A binding site that mixes greasy side chains, exposed backbone and opposite charges asks an antibody to bury the first, hydrogen-bond the second and pay for any water it strips from the third. The site on the PDZ domain of human signal-induced proliferation-associated 1-like protein 3 posed this problem, with a hydrophobic, arginine-bearing helix on one side and strands running into an acidic loop on the other. All structures and effects on binding here were computed by a predictive model, and none was measured.

Target sequence: DMTLRRNGLGQLGFHVKYDGTVAEVEDYGFAWQAGLRQGSRLVEICKVAVVTLTHDQMIDLLRTSVTVKVVIIPPFE

Starting antibody Fv: VH: QVQLQQSAAELARPGASVKMSCKASGYLFTMVAMHWVKQRPGQGLEWIGYIDPYSGKIEYNQNFKDKTTLTADKSSSTAYMQLNSLTSEDSAVYYCARTYFGIAFKYWGQGTLVTVSA VL: DIVLTQSPASLAVSLGQRATISCRASESINPGGGNFLNWFQQTPGQPPKLLIYGTSKLASGVPARFSGSGSGTDFSLNIHPMEEDDTAMYFCQQMDGNRSTFGGGTKLEIK

Structure prediction before any mutation:
């Protein structure tokens, strides 16, 4: 469980694939500092289970929420 | 992995229009703006503009605002660029590119060659 | 928009020696304000390849013999030692928000 912040450009510091897998994390950005790593899987976004979200709904949460709370599975699980 | 696959080379006559595509994969297409860059043979790079596929926001380099039209199709994860009123000055390779978190163009398509000849 | 001026336009360097390419910006590049200076390599028929981002950070998969430095308006790309595969065009780029400009390029060759 982690809360992700936006940088001065409004960015969360990571990108995901359509299946919720974290594809890219900005080196030493806020997401990286919070412990997010490439290969992690998002299982919840803003207390909503990712499996219940359409791609458009997931994008809306990631693009528009002021702060983004996520639940993840690390890449070595 | 992020991939940008561009459409095939175009051969066109002066005064015509061409529309090229850039299909994105490996990331959520609407999360990141798509940029376009021009390179004439043996010359440098010119930034054309970008489109944000989520909001539809577009910014153009002033030199290209009357020449180009940028669009995007969310459902196909494809960005498009149309060049209008072609002249020989438009003969170039056109790249789509995506940034690494707003810092640098890390990801590039393979380029679409446009050749304008009478 | 920020104008980037590269020098020299062309450079020949012996294998194993140091190559230095300069990029001067018309306005100061301030990362804290969201402005970044980057370096690219391009071989004929290929898209540009990112070498250095944010002045000095090495892109993934790029050998450590490439380095970048600078601040304000003056930036440099350094290649040491020079290798055969380094024959290419090199460009600096700046990002300012979502807007960008490029330097005019430097052709680097083995002497």
């Amino acid at each position: 469980d982690m809360t992700l912040r936006r940088n001065g450009l409004g960015q969360l510091g990571f990108h995901v694939k359509y299946d919720g897998t974290v594809a890219e994390v900005e080196d030493y950005g806020f997401a990286w500092q919070a412990g997010l790593r490439q290969g992690s899987r998002l299982v919840e976004i803003c207390k909503v289970a990712v499996v219940t979200l359409t791609h458009d709904q997931m994008i809306d949460l990631l693009r528009t929420s002021v702060t983004v709370k996520v639940v993840i599975i690390p890449p070595f699980e | 992995q992020v991939q940008l696959q561009q459409s095939a080379a175009e051969l066109a006559r002066p005064g015509a229009s061409v529309k090229m595509s850039c299909k994105a994969s490996g990331y959520l297409f609407t999360m990141v703006a798509m940029h376009w860059v021009k390179q004439r043979p043996g010359q440098g790079l010119e930034w054309i503009g970008y489109i944000d596929p989520y909001s539809g926001k577009i910014e153009y380099n002033q030199n290209f605002k009357d020449k180009t039209t940028l669009t995007a199709d969310k459902s196909s994860s494809t960005a498009y660029m149309q060049l209008n009123s072609l002249t020989s000055e438009d003969s170039a390779v056109y790249y789509c590119a995506r940034t690494y978190f707003g810092i640098a163009f890390k990801y590039w398509g393979q380029g679409t060659l446009v050749t304008v000849s009478a | 928009d920020i104008v980037l001026t590269q020098s020299p336009a062309s450079l020949a360097v012996s294998l194993g020696q140091r190559a230095t390419i300069s990029c001067r910006a018309s306005e100061s590049i301030n990362p804290g304000g969201g402005n970044f200076l980057n370096w690219f390599q391009q071989t004929p028929g290929q898209p540009p390849k990112l070498l250095i981002y944010g002045t000095s950070k090495l892109a993934s998969g790029v050998p450590a013999r490439f380095s970048g430095s600078g601040s304000g308006t003056d930036f440099s790309l350094n290649i040491h030692p020079m290798e055969e595969d380094d024959t290419a065009m090199y460009f600096c780029q700046q990002m300012d928000g979502n807007r960008s400009t490029f330097g005019g390029g430097t052709k680097l060759e083995i002497k």

Numbering runs sequentially along each chain. Antibody residues are marked HC (heavy chain) or LC (light chain), and unmarked residues belong to the target. At the start, CDR-H1 lay between the strand at H15 to K17 and the helix, CDR-H2 met the helix, and CDR-H3 surrounded E24. Each variant was compared with the baseline, the best design up to that point.

With HC Y100H applied in CDR-H3, binding was predicted to be reduced. Tyrosine had rested against E24 and hydrogen-bonded to the backbone of D27. Histidine only grazed E24, and the HC K106 salt bridge to E24 also disappeared. The shorter ring probably could not span this acidic stretch.

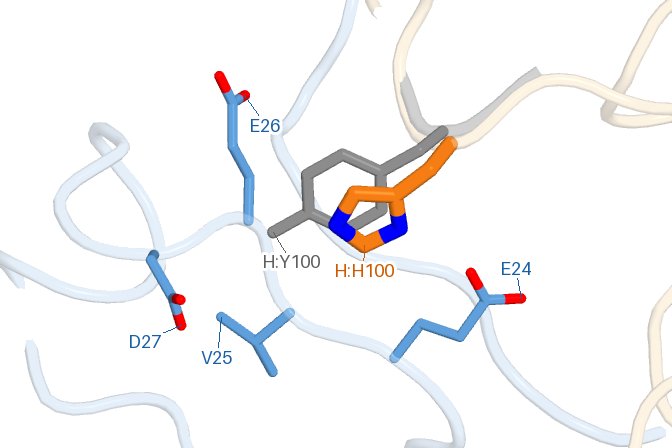
HC Y100H near target E24 to D27, with the old side chain gray, the new one orange and target residues blue. Only one of the repeated predictions is pictured each time, with dashes for its possible hydrogen bonds; a bond that most other predictions lack is treated as absent in the text.

HC F101W, also in CDR-H3, made binding drop sharply, per the model. Phenylalanine had nestled against G13, F14, H15, E24, V25 and E26 while its backbone hydrogen-bonded to Q11. The tryptophan variant could not be placed reliably, so its contacts were unknown, but the larger ring may have overfilled a snug pocket.

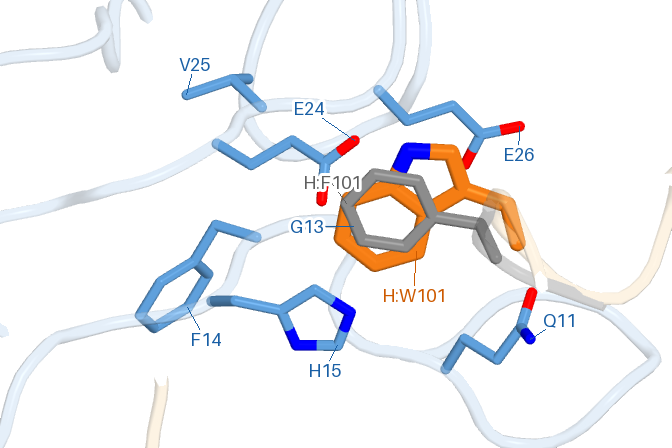
HC F101W with target Q11, G13 to H15 and E24 to E26.

Predicted engagement of the target intensified with HC L28I in CDR-H1. Leucine had contacted V16, K17, Y18 and M58, with a hydrogen bond between its backbone and that of V16. Isoleucine lacked that bond in this model and traded M58 for I59. Branching nearer the backbone may have suited the hydrophobic gap between strand and helix. This variant became the baseline.

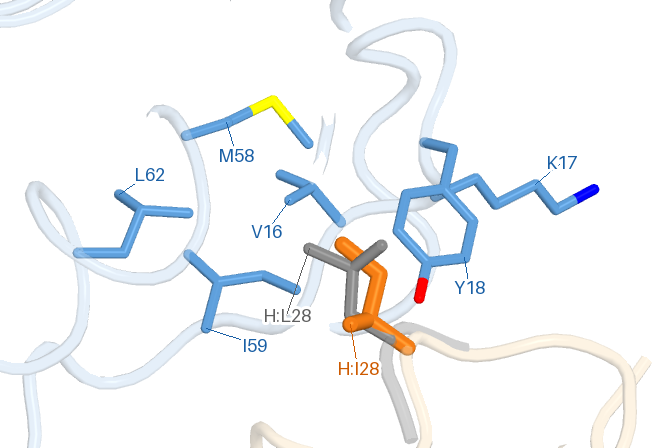
HC L28I with target V16 to Y18, M58, I59 and L62.

Given HC K106N in CDR-H3, the variant was expected to bind about as well as the baseline. Lysine's salt bridge to E24 gave way to a glancing contact, and HC F101 lost its backbone bond to Q11. With HC R98 also paired to E24, the lysine's charge may have been redundant. Like every substitution that merely tied, this one was not kept.

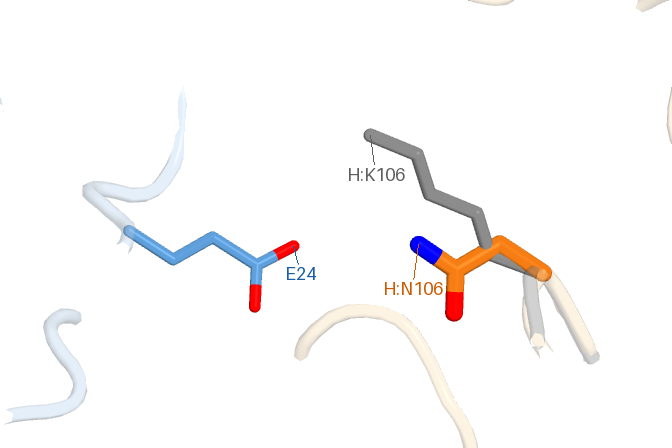
HC K106N beside target E24.

For HC G26L in CDR-H1, the computed verdict was neutral for binding. Glycine had only brushed K17 and A23, and leucine made no lasting contact. The added hydrophobic surface apparently had nothing to cover.

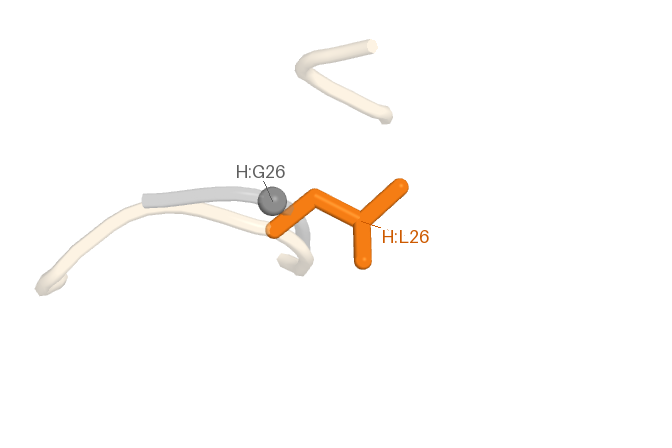
HC G26L, with no target residue close enough to be drawn.

With HC F101Q applied, binding was predicted to be greatly reduced. The model gave no trustworthy arrangement of the complex. A flexible, polar amide was presumably a poor replacement for the flat ring that had lain between G13 to H15 and E24 to E26.

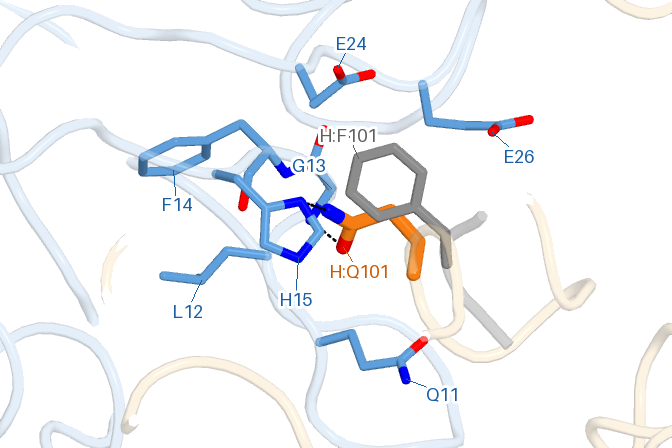
HC F101Q with target Q11 to H15, E24 and E26.

HC Y54D in CDR-H2 lowered binding, per the model. Tyrosine had covered I59, R63 and T64 on the helix and hydrogen-bonded to D60. Aspartate reached only R63, forming a salt bridge while HC D52 lost its own to that arginine. HC M31 also left L62, although HC I28 regained the backbone bond to V16. In effect, an ion pair had been relocated at the cost of broad helix coverage.

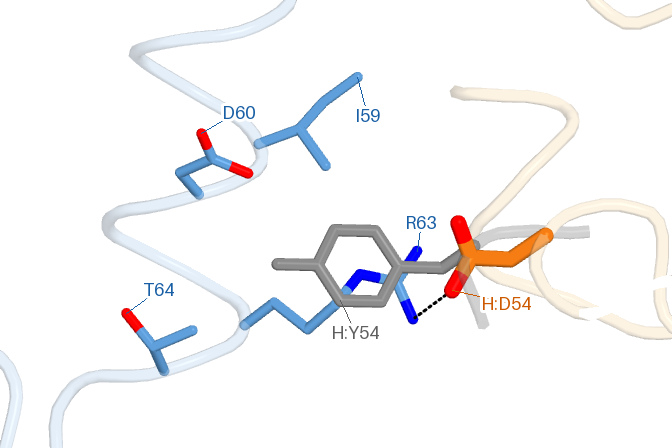
HC Y54D with target I59, D60, R63 and T64.

Predicted engagement waned with HC Y54H. Of tyrosine's partners, histidine kept only R63. The HC I28 backbone bond again returned, but the HC K106 salt bridge and a hydrogen bond from LC Y53 to D27 were lost. Both replacements suggested that this position needed tyrosine's size and reach.

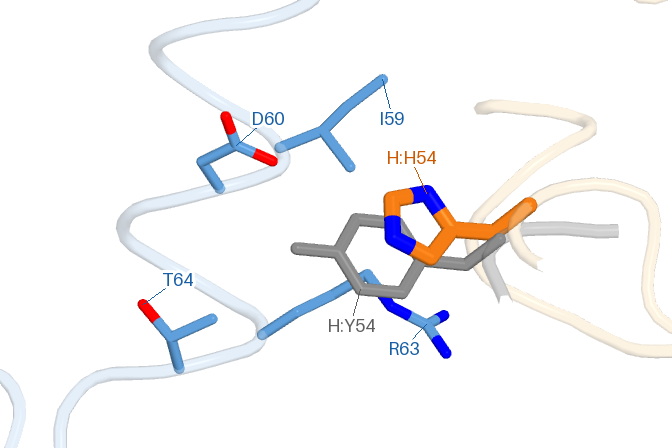
HC Y54H with target I59, D60, R63 and T64.

Given HC F101Y, the variant was expected to fall short of the baseline in binding. Tyrosine kept the ring's neighbors and hydrogen-bonded to both the side chain and backbone of E24, but the backbone bond to Q11 vanished. Elsewhere, HC R98 gained a hydrogen bond to H15 and HC M31 lost I59. The new bonds may not have repaid the cost of burying a hydroxyl.

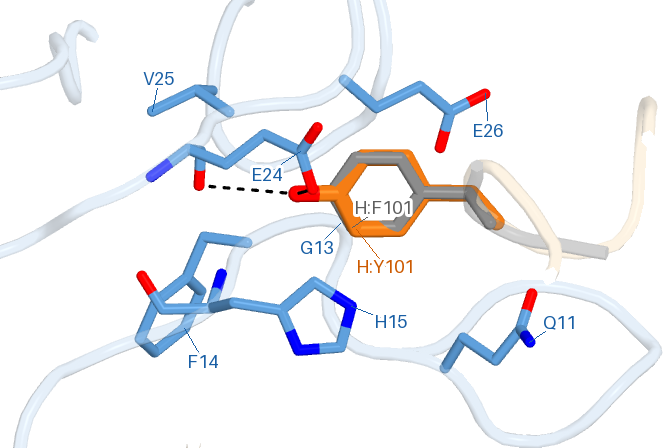
HC F101Y with target Q11, G13 to H15 and E24 to E26.

For HC T30Q in CDR-H1, the computed verdict was stabilizing for binding. Threonine had leaned on I59 and hydrogen-bonded to R63 through its backbone. Glutamine preserved both interactions and added a hydrogen bond to Y18, probably because its longer side chain brought a polar group within range. It joined HC L28I in the new baseline.

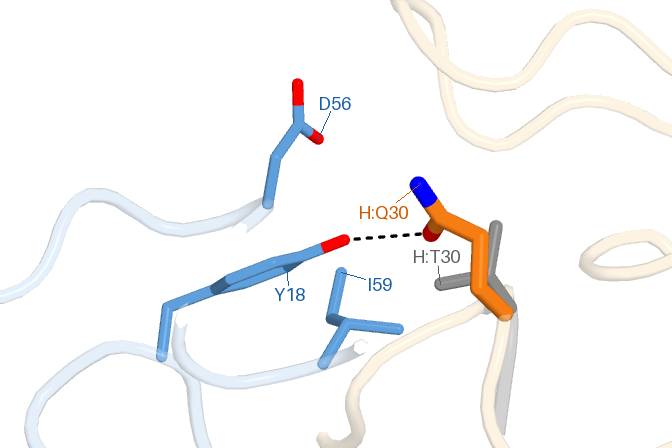
HC T30Q with target Y18, D56 and I59.

With LC F36L applied in CDR-L1, binding was predicted to be maintained. Phenylalanine had just skimmed L9, and leucine made no consistent contact. The ring seemed to have contributed little at this edge of the site.

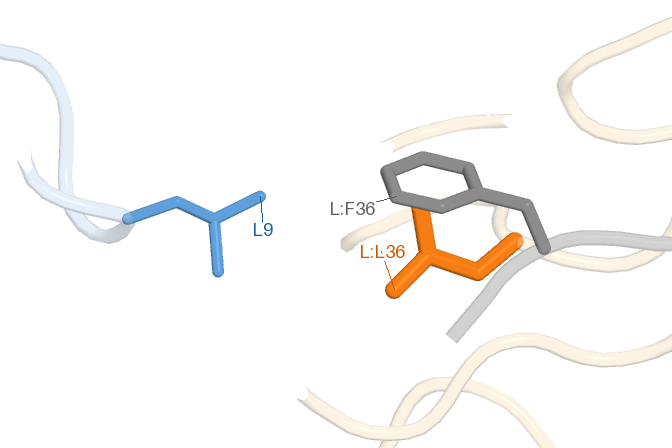
LC F36L near target L9.

Under HC G26R, binding held steady, per the model. Where glycine had brushed K17 and A23, arginine brushed only K17 and formed no salt bridge. Like leucine before it, it appeared too peripheral to matter.

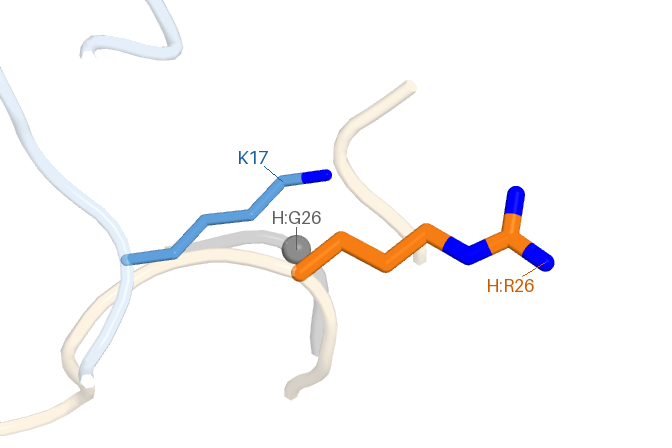
HC G26R near target K17.

Predicted engagement weakened with HC Q30I. Isoleucine retained the I59 contact and the backbone bond to R63, but could not hydrogen-bond to Y18, and HC Y54 slipped off T64. Threonine and isoleucine both lacked the Y18 bond and both trailed glutamine, which pointed to that bond as the source of its advantage.

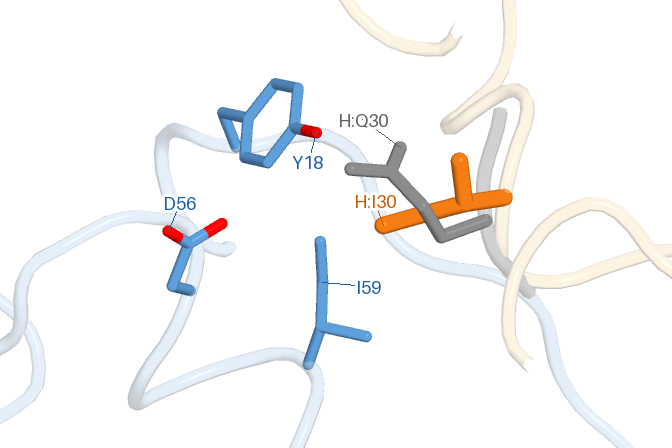
HC Q30I with target Y18, D56 and I59.

Given LC F36S, the variant was expected to roughly equal the baseline in binding. Serine gave up the faint L9 contact and made no stable one in its place. Aromatic, aliphatic and small polar residues had all performed alike, as would be expected of a position offering little to the interface.

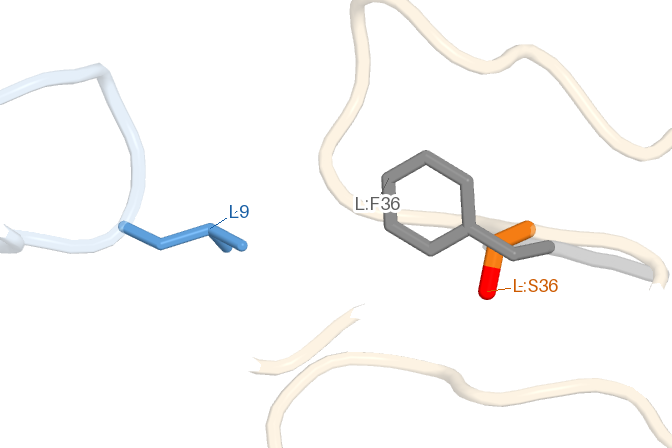
LC F36S near target L9.

For HC Y100P, the computed verdict was destabilizing for binding. In this baseline, tyrosine lay against E24 and E26 and bonded to the D27 backbone. Proline kept E24 and made a backbone hydrogen bond to H15, but lost E26 and D27, while the HC K106 salt bridge broke. As with histidine, insufficient reach toward the acidic loop was a likely cause.

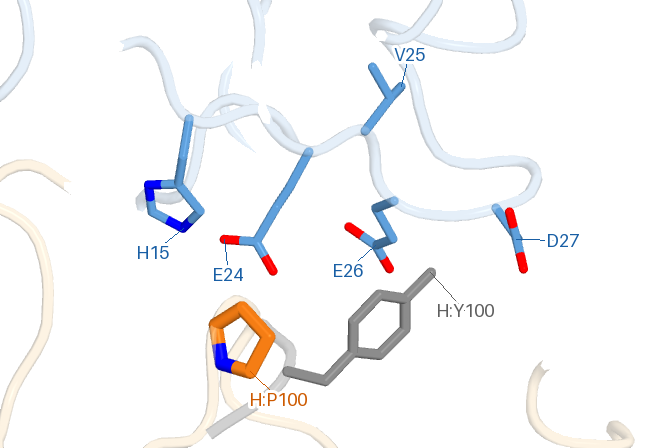
HC Y100P with target H15 and E24 to D27.

With HC F101H applied, binding was predicted to be reduced. Histidine occupied the same pocket and hydrogen-bonded to E24 and the E26 backbone, but the backbone bond to Q11 was absent. It and tyrosine fared less poorly than tryptophan or glutamine, suggesting that the pocket accepted a single aromatic ring and preferred a nonpolar one.

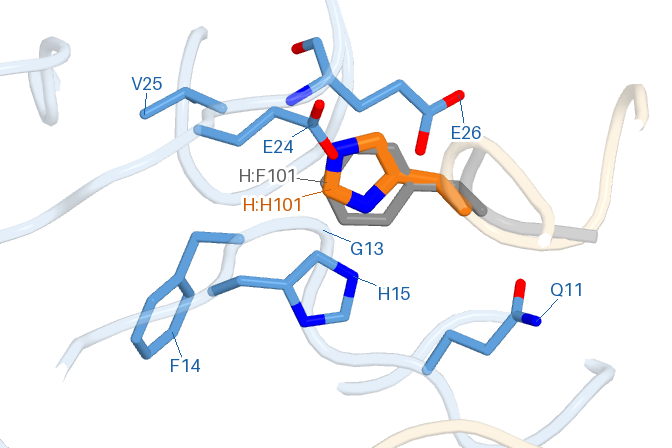
HC F101H with target Q11, G13 to H15 and E24 to E26.

LC Y53N, in the framework, left binding about level, per the model. Tyrosine's hydrogen bond to D27 was lost, and asparagine stayed clear of the target. However, LC K57 now contacted D27 and formed a salt bridge with it, which may have compensated.

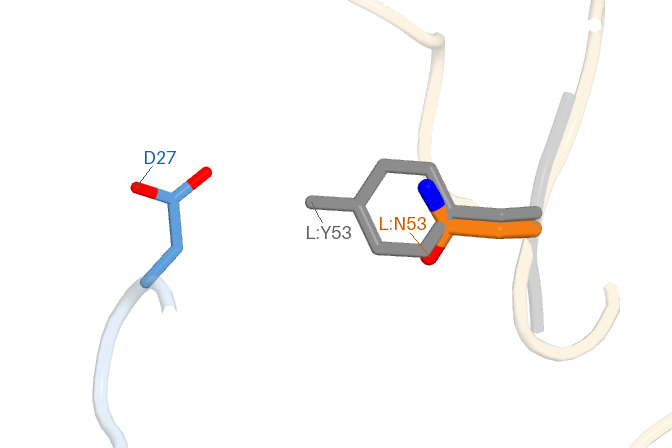
LC Y53N near target D27.

Predicted engagement waned with HC R98K in CDR-H3. Lysine preserved the salt bridge to E24, and the only loss was the distant contact between HC M31 and I59. Arginine's broad, flat charged group may have held the loop better, but the contacts did not clearly explain the decline.

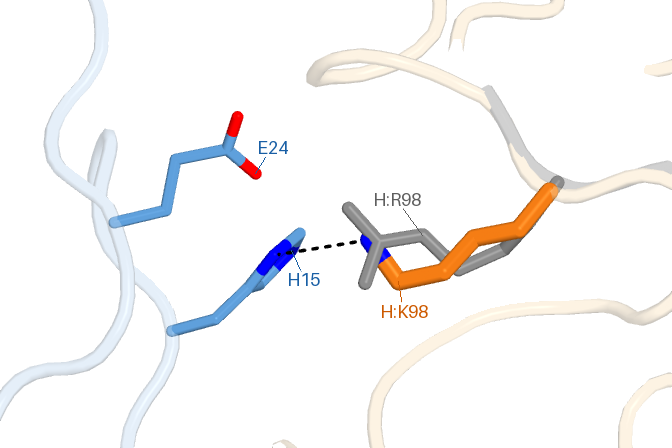
HC R98K with target H15 and E24.

The best design overall carried HC L28I/T30Q. It was predicted to bind far better than the starting antibody, with moderate confidence in the modelled interface. In its structure, HC I28 made the backbone bond to V16, so isoleucine had not ruled that bond out.

Final sequence: VH: QVQLQQSAAELARPGASVKMSCKASGYIFQMVAMHWVKQRPGQGLEWIGYIDPYSGKIEYNQNFKDKTTLTADKSSSTAYMQLNSLTSEDSAVYYCARTYFGIAFKYWGQGTLVTVSA VL: DIVLTQSPASLAVSLGQRATISCRASESINPGGGNFLNWFQQTPGQPPKLLIYGTSKLASGVPARFSGSGSGTDFSLNIHPMEEDDTAMYFCQQMDGNRSTFGGGTKLEIK

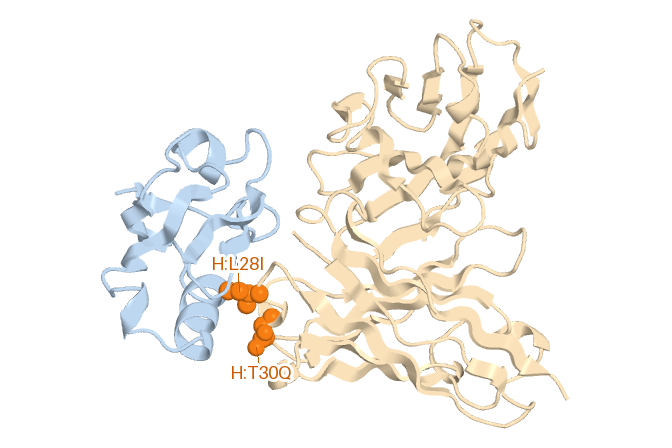
The whole final complex, with the target pale blue, the antibody pale orange and side chains that differ from the start as orange spheres.

The predictions favored a binder that held both sides of the site. On the strands and acidic loop, they favored phenylalanine at HC 101 between G13 to H15 and E24 to E26, tyrosine at HC 100 reaching the D27 backbone, and arginine at HC 98 paired with E24. Toward the helix, they favored isoleucine at HC 28 against V16 to Y18 and I59, glutamine at HC 30 bonding to Y18, and tyrosine at HC 54 covering I59, D60, R63 and T64. HC M31, V32, D52 and Y107 also contacted the target but were never varied. HC 26, HC 106, LC 36 and LC 53 tolerated the substitutions tried without a predicted gain.

The predictions argued against enlarging the ring at HC 101 or making that position polar, shortening either tyrosine at HC 54 or HC 100, and treating lysine as equivalent to arginine at HC 98. A new polar interaction was favored where it added to the existing contacts, and disfavored where it came at their expense.